# Editing a minibinder against an XRE family transcriptional regulator

Target, an XRE family transcriptional regulator or a domain of one: MNSKKLTAEELTEKQEKVKAWLHILDKIYGVKMNVFSKAIGIHNQNLHNFRKGKRGLTEEKTILLEKVIVLKYGRLLMLEDREYESISK

Starting design, a 73-residue minibinder: SPELERAVDMLKAELARAILLEMRYKKEGIGDPEALKAMIKKGKAVENDPDATPAEVRRAIREGRAVIRRAQQ

Folding the sequences together gives this model.
Amino acid sequence: MNSKKLTAEELTEKQEKVKAWLHILDKIYGVKMNVFSKAIGIHNQNLHNFRKGKRGLTEEKTILLEKVIVLKYGRLLMLEDREYESISK
Amino acid sequence: SPELERAVDMLKAELARAILLEMRYKKEGIGDPEALKAMIKKGKAVENDPDATPAEVRRAIREGRAVIRRAQQ
């Protein structure tokens, strides 16, 4: 994003997306959450509390977290989305 | 209980997937993102209900999957 600041609505929407991604990576694919807390420079408990809705993240940390997830797991998450859409359950 | 915890984790996974699908559908102007939004709201209410039983959580999952199928239209 070319230095344009997010509105509150845009930030909330991005945080909801990131939480959804983290839940899938954690519970479906067994990815350790400390990979992400280390990559963005926050304590594990702060990431845990963010995921639980007990605290927020700054816009800077939210954007960085999104970028780290996309870099490491973007292809996996794209395939997951397509698989979920195609399931006849 | 362990049964309830497992059911809630499954509901959270379904809601996470539905959230991502709603965002994509809204951005691309396809399907029925409003139905997905309503399903997500209802599922979160069940997730946050301290009195929800495992059966009620599982029913929310099944109803959510039906909404997702219809929302693809």
């Amino acid at each position: 994003m070319n230095s344009k600041k997010l509105t509150a609505e845009e930030l909330t929407e991005k945080q909801e997306k990131v939480k959804a991604w983290l839940h899938i990576l954690d519970k479906i694919y067994g990815v350790k959450m400390n990979v992400f807390s280390k990559a963005i420079g926050i304590h594990n408990q702060n990431l845990h509390n963010f995921r639980k809705g007990k605290r927020g993240l700054t816009e800077e940390k939210t954007i960085l977290l999104e970028k780290v997830i996309v870099l490491k797991y973007g292809r996996l998450l794209m395939l997951e989305d397509r698989e979920y859409e195609s399931i006849s359950k | 209980s362990p049964e309830l915890e497992r059911a809630v984790d499954m509901l959270k996974a379904e809601l996470a997937r539905a959230i991502l699908l709603e965002m994509r559908y809204k951005k691309e102007g396809i399907g029925d993102p409003e139905a997905l939004k309503a399903m997500i709201k209802k599922g979160k209410a069940v997730e946050n209900d301290p009195d929800a039983t495992p059966a009620e959580v599982r029913r929310a999952i099944r109803e959510g999957r039906a909404v997702i199928r219809r929302a693809q239209q």

The site on the target is mostly helical. One stretch, from Glu13 to Ile28, offers the nonpolar surfaces of Ala20, Trp21 and Ile24 among polar and charged neighbours. Another, near the C-terminus, sets the ring of Tyr84 beside the acidic Glu80, Asp81 and Glu85, and runs into a loop at Ile87 and Ser88. The starting binder lays helix 1 across both stretches, while helix 3 meets the C-terminal one.

All structures and binding outcomes here come from computation, and none has been measured. Each step edits the running best and is judged against it.

## Helices 1 and 3 around target Tyr84 and Glu85

Step 1 is L21V, which is predicted to weaken binding to the target. Binder Leu21, in helix 1, rests against target Glu85, whereas valine meets Tyr84 instead. Valine is a carbon shorter and branches close to the backbone, so it probably cannot reach the aliphatic part of the glutamate. The starting design remains the running best.

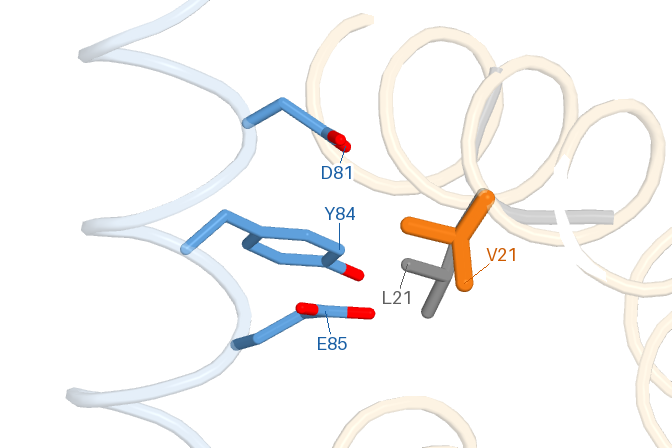
L21V beside target Asp81, Tyr84 and Glu85, with the old side chain in gray, the new one in orange and the target's residues in blue. Only one of the repeated predictions is pictured each time, with dashes for its possible hydrogen bonds; the text goes by what most predictions agree on, which may be fewer bonds.

Step 2 combines E14D, I68V and Q72F, and the computed effect on binding is an improvement. In binder helix 1, Glu14 lies against target Tyr84 and hydrogen-bonds to it, while the shorter aspartate only grazes it. In helix 3, Val68 keeps the contact with Tyr84 that isoleucine makes. Phe72 stays against target Glu85 but cannot form the glutamine's hydrogen bond to its backbone. Binder Leu21 now touches Tyr84 as well as Glu85.

Smaller neighbours may let the tyrosine settle closer to Leu21, though this step cannot assign credit to any single edit. All three are carried forward.

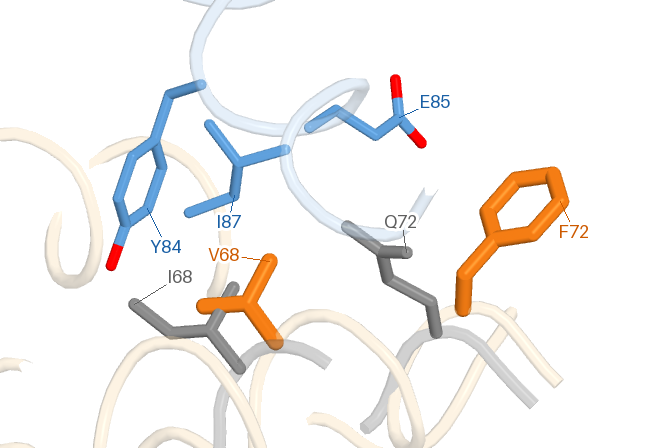
Q72F and I68V beside target Tyr84, Glu85 and Ile87.

In step 3, the Y25R variant, predicted recognition of the target is poorer. Binder Tyr25, in helix 1, leans on target Glu85 and hydrogen-bonds to it. Arginine might seem a natural partner for a glutamate, yet it finds no lasting contact with the target. Binder Leu21 also loses Tyr84 and Glu85, and binder Arg24 loses its salt bridge to Glu85.

Binder Arg65 gains a hydrogen bond to the backbone of target Ile87 and a contact with Ser88, but these do not compensate. The tyrosine seems to hold Glu85 where its neighbours can use it, and it is retained.

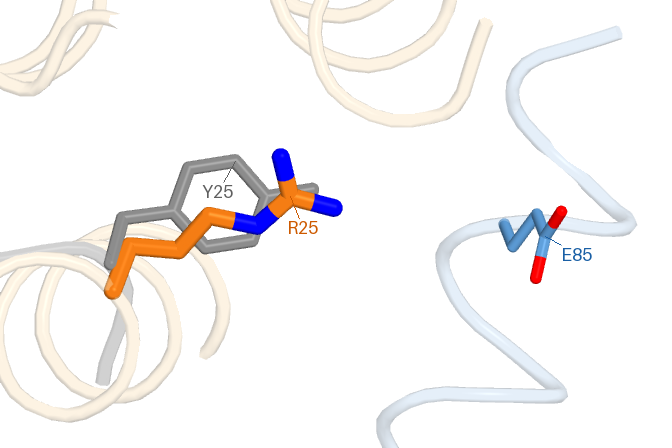
Y25R beside target Glu85.

## Helix 3 away from the contact surface

Relative to the running best, V57L in step 4 strengthens the modelled association with the target. Neither valine nor leucine at this helix 3 position keeps in touch with the target, and the only change at the interface is that binder Ala16 loses target His23. The contacts do not explain the gain. Leucine generally suits a helix better than valine does, so a steadier binder fold is one possibility. V57L is carried forward.

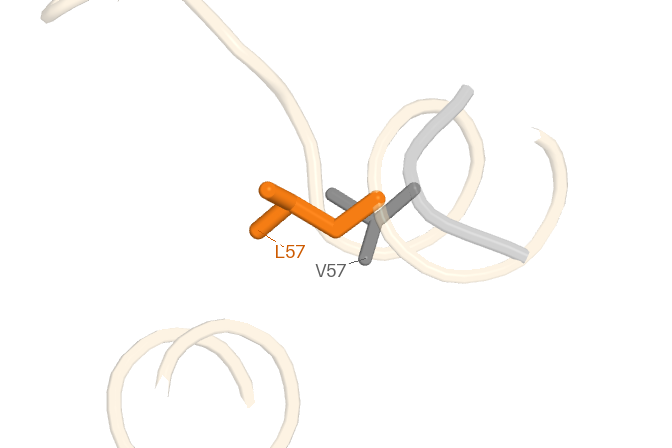
V57L, with no target residue close enough to be drawn.

## The patch from target Asp81 to Ser88

Step 5 brings D14Y, Y25F and M39E together; think of the set as a large downgrade to predicted binding. Binder Tyr14 only skims target Tyr84, as the aspartate does. Phe25 lacks the hydroxyl that bonds to target Glu85 and no longer holds any steady contact. In helix 2, Glu39 gives up the methionine's faint touch on Tyr84.

Around them, binder Ala18 loses Tyr84, Leu21 loses Glu85, and Arg24 loses its salt bridge to target Asp81. Binder Asp9 gains contact and a salt bridge with target Lys27, and Phe72 reaches Tyr84. The loss at position 25 echoes step 3, but the blame cannot be pinned on one edit, and none is kept.

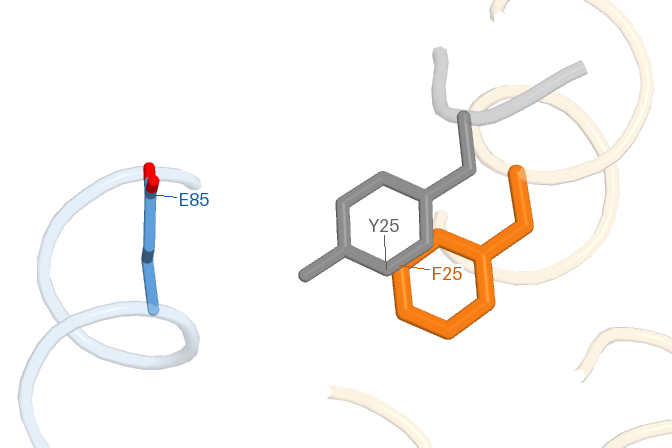
Y25F beside target Glu85.

Step 6 tries L21V on the current background: computed binding deteriorates sharply versus the running best. Binder Leu21 now spans target Tyr84 and Glu85, and valine holds only the tyrosine. The salt bridge from binder Lys26 to target Glu13 also disappears. As in step 1, the shorter side chain appears to lack reach, so leucine stays.

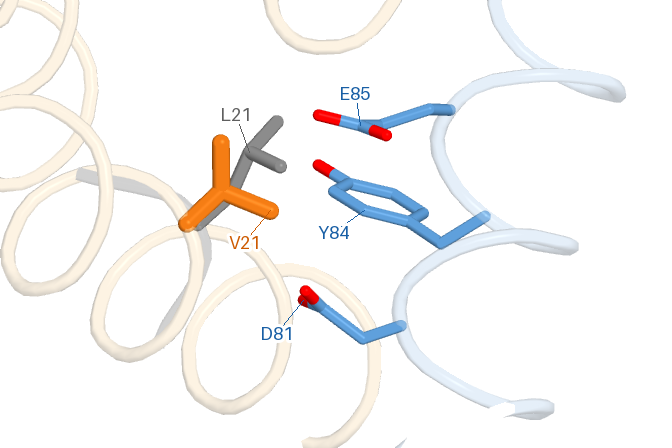
L21V beside target Asp81, Tyr84 and Glu85.

Step 7, L21N, is predicted to weaken binding greatly. Asparagine is close to leucine in shape but polar, and it merely brushes target Asp81 and Tyr84, leaving Glu85 behind. Binder Lys26 again loses its bridge to target Glu13. Binder Asp9 picks up a backbone hydrogen bond with target His23 and a contact with Lys27, which does not make up the loss. Position 21 seems to need a nonpolar surface as well as length, and the edit is dropped.

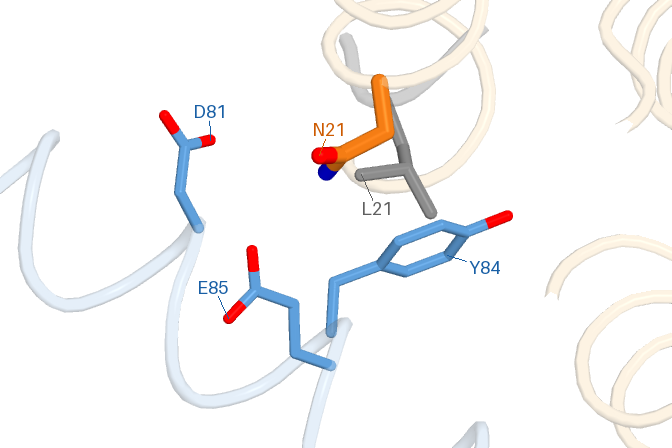
L21N beside target Asp81, Tyr84 and Glu85.

The computed effect of V68L in step 8, judged against the running best, is a reduction in binding. Binder Val68 touches target Tyr84, and leucine keeps that contact while extending to Ile87 and Ser88. Touching more of the target is no benefit here. The larger side chain may crowd the space between helix 3 and the target's C-terminal loop. Valine stays.

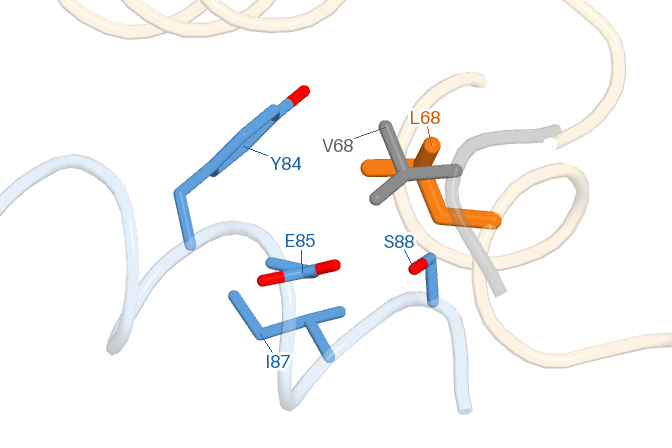
V68L beside target Tyr84, Glu85, Ile87 and Ser88.

## The middle of helix 1

In step 9, the L20Y variant, predicted recognition of the target is far poorer. Binder Leu20 nestles against target Lys17, Ala20 and Trp21, where a branched hydrocarbon suits the tryptophan ring, the alanine methyl and the lysine's carbon chain. With tyrosine, the complex cannot be modelled reliably, so its contacts are unknown. A long, rigid ring with a polar tip may simply not fit this space. Leucine is retained.

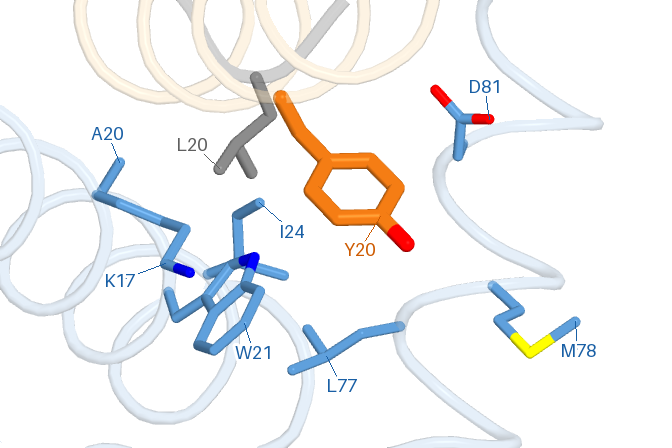
L20Y among target Lys17, Ala20, Trp21, Ile24, Leu77, Met78 and Asp81.

Relative to the running best, R17V in step 10 greatly weakens the modelled association. Binder Arg17 lies along target Ile24, Ile28 and Tyr84 and ends in a salt bridge with Glu80, linking the two stretches of the site. The valine variant has no trustworthy placement on the target. Valine has neither the length nor the charge to do the arginine's job, and either lack could account for the result. The edit is discarded.

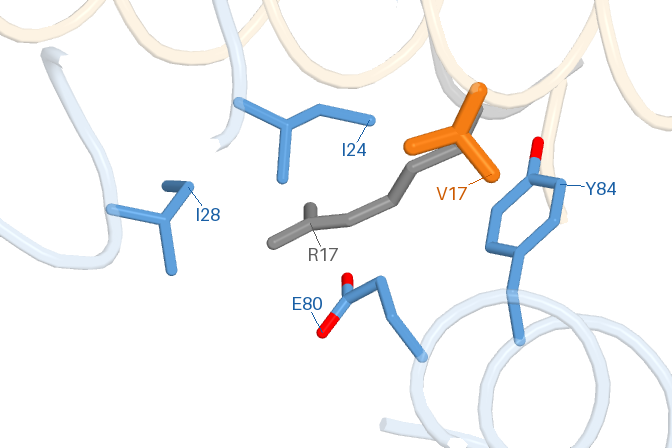
R17V, with the variant laid onto the earlier design's pose, beside target Ile24, Ile28, Glu80 and Tyr84.

## Around target Glu85

Step 11 is F72S; think of it as an upgrade to predicted binding. Binder Phe72, at the end of helix 3, rests on target Glu85, while serine makes only a glancing contact. Far from the edit, binder Asp9 gains contact with target Lys27. These changes do not clearly explain the gain, although a small polar residue may suit this acidic edge better than a bulky ring. F72S is carried forward, so the phenylalanine from step 2 proves dispensable.

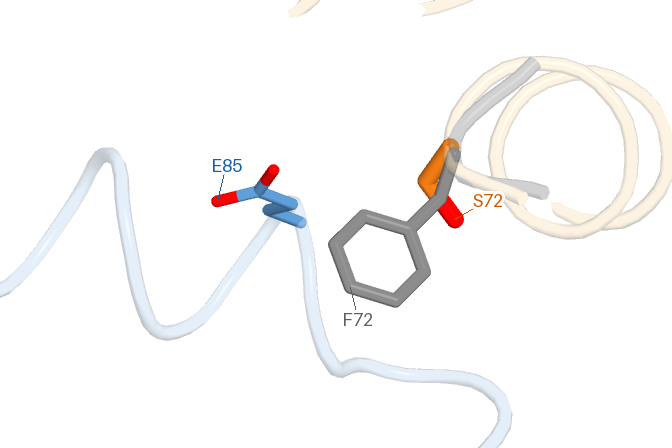
F72S beside target Glu85.

Step 12 tests L21V with Ser72 in place: computed binding deteriorates versus the running best. Once again binder Val21 keeps target Tyr84 and lets go of Glu85. The same loss on different backgrounds supports the idea that leucine's reach matters, and Leu21 is kept.

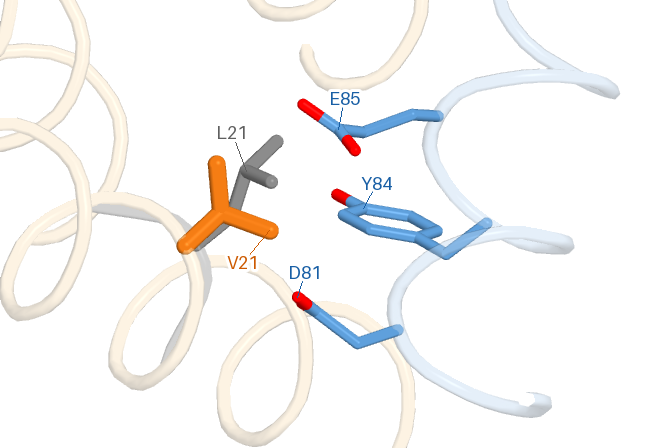
L21V beside target Asp81, Tyr84 and Glu85.

## Helix 2 and the neighbours of target Tyr84

Step 13, E47F, is expected to weaken binding severely. Binder Glu47, in helix 2, has no persistent contact with the target. Phenylalanine there meets target Ile28, and the binder sits on the target in a different pose. An exposed aromatic ring may create a competing nonpolar patch that draws the binder out of its better arrangement. Glutamate stays.

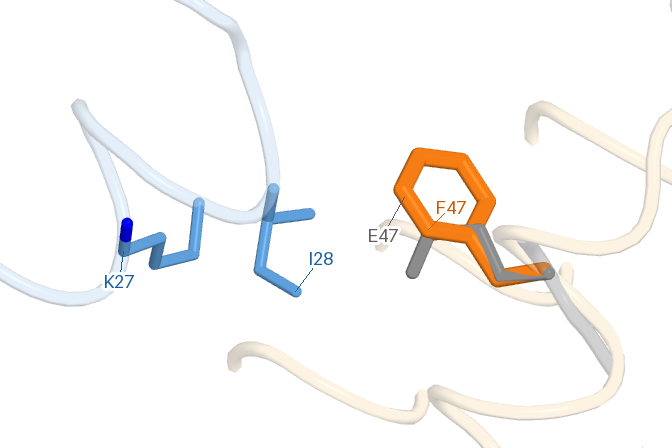
E47F, with the old binder laid onto the new pose, beside target Lys27 and Ile28.

The predicted effect of L21K in step 14 is a large reduction in binding. Binder Lys21 reaches target Glu85 but forms no salt bridge with it, and it abandons Tyr84, which binder Arg65 now touches. Binder Met23 loses target Glu13. Two close approaches of like charges also vanish, binder Lys12 with target Lys52 and binder Arg24 with target Arg82, without rescuing the variant.

Valine, asparagine and lysine all fail to cover Tyr84 and Glu85 together, which suggests that this coverage is leucine's contribution. The running best is unchanged.

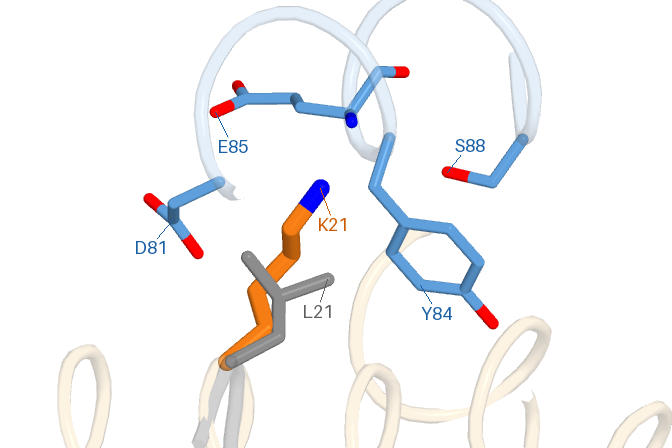
L21K beside target Asp81, Tyr84, Glu85 and Ser88.

In step 15, V68I restores the starting residue, and modelled recognition of the target is poorer. Binder Ile68 contacts target Tyr84 just as valine does, but binder Ala18 loses its contact with that ring. With leucine also faring worse, the likely reading is that anything larger than valine crowds this corner. This suggests that I68V contributed to the gain in step 2, and Val68 stays.

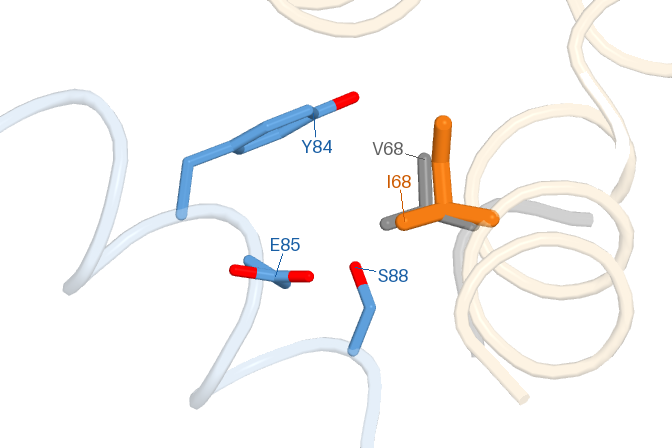
V68I beside target Tyr84, Glu85 and Ser88.

Relative to the running best, G43A in step 16 leaves the predicted association about the same. Neither glycine nor alanine at this helix 2 position engages the target steadily. Binder Ala16 regains target His23, while binder Asp9 loses Lys27 and Arg17 loses Ile24. The added methyl seems tolerated, but it brings no clear benefit and is not kept.

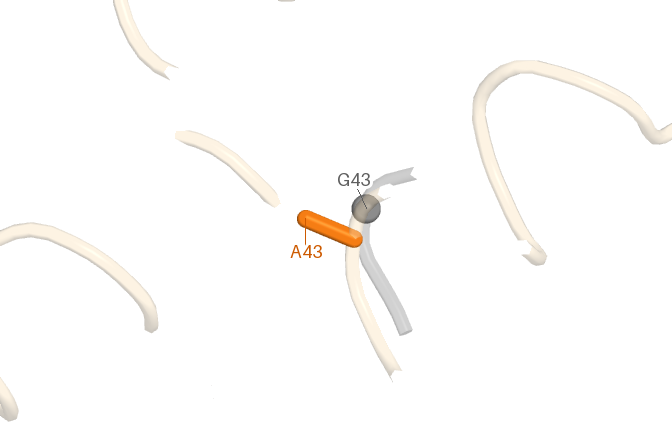
G43A, with no target residue close enough to be drawn.

## The whole interface

The best design overall comes from step 11 and differs from the start by E14D, V57L, I68V and Q72S. Its predicted binding is far better than that of the starting design, and its interface is modelled with confidence.

Final design: SPELERAVDMLKADLARAILLEMRYKKEGIGDPEALKAMIKKGKAVENDPDATPAELRRAIREGRAVVRRASQ

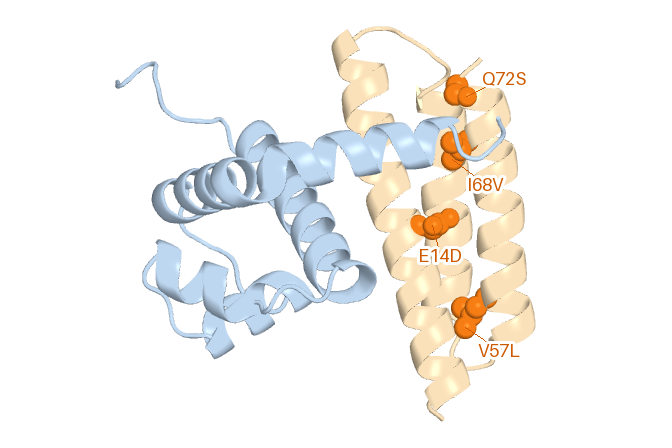
The whole final complex, with the target in pale blue, the binder in pale orange and the side chains that differ from the start as orange spheres.

## What this target wants from a binder

The predictions favor an interface carried by binder helix 1. Position 17 suits a long, positive arginine that crosses target Ile24, Ile28 and Tyr84 to reach Glu80. Position 20 suits a leucine against target Lys17, Ala20 and Trp21, and position 21 a leucine that covers both Tyr84 and Glu85. Position 25 favors tyrosine, probably because it can both rest on Glu85 and hydrogen-bond to it. Binder Arg24 adds salt bridges to target Asp81 and Glu85, and Ala13, Ala16 and Ala18 lie close against the target, though none of these is edited here.

On helix 3, the predictions favor small side chains facing the target: valine at 68 beside Tyr84, and serine over phenylalanine at 72 beside Glu85. They also prefer leucine at 57, away from the interface. Aspartate at 14 is carried along but never tested alone.

The edits to avoid, by these predictions, are those that shorten Arg17, put a bulky ring at 20, place a shorter or polar residue at 21, enlarge 68, or expose an aromatic ring at 47. Adding positive charge at 21 or 25 also lowers predicted binding despite the acidic residues nearby, so a close fit around target Tyr84 and Glu85 appears to count for more than charge alone.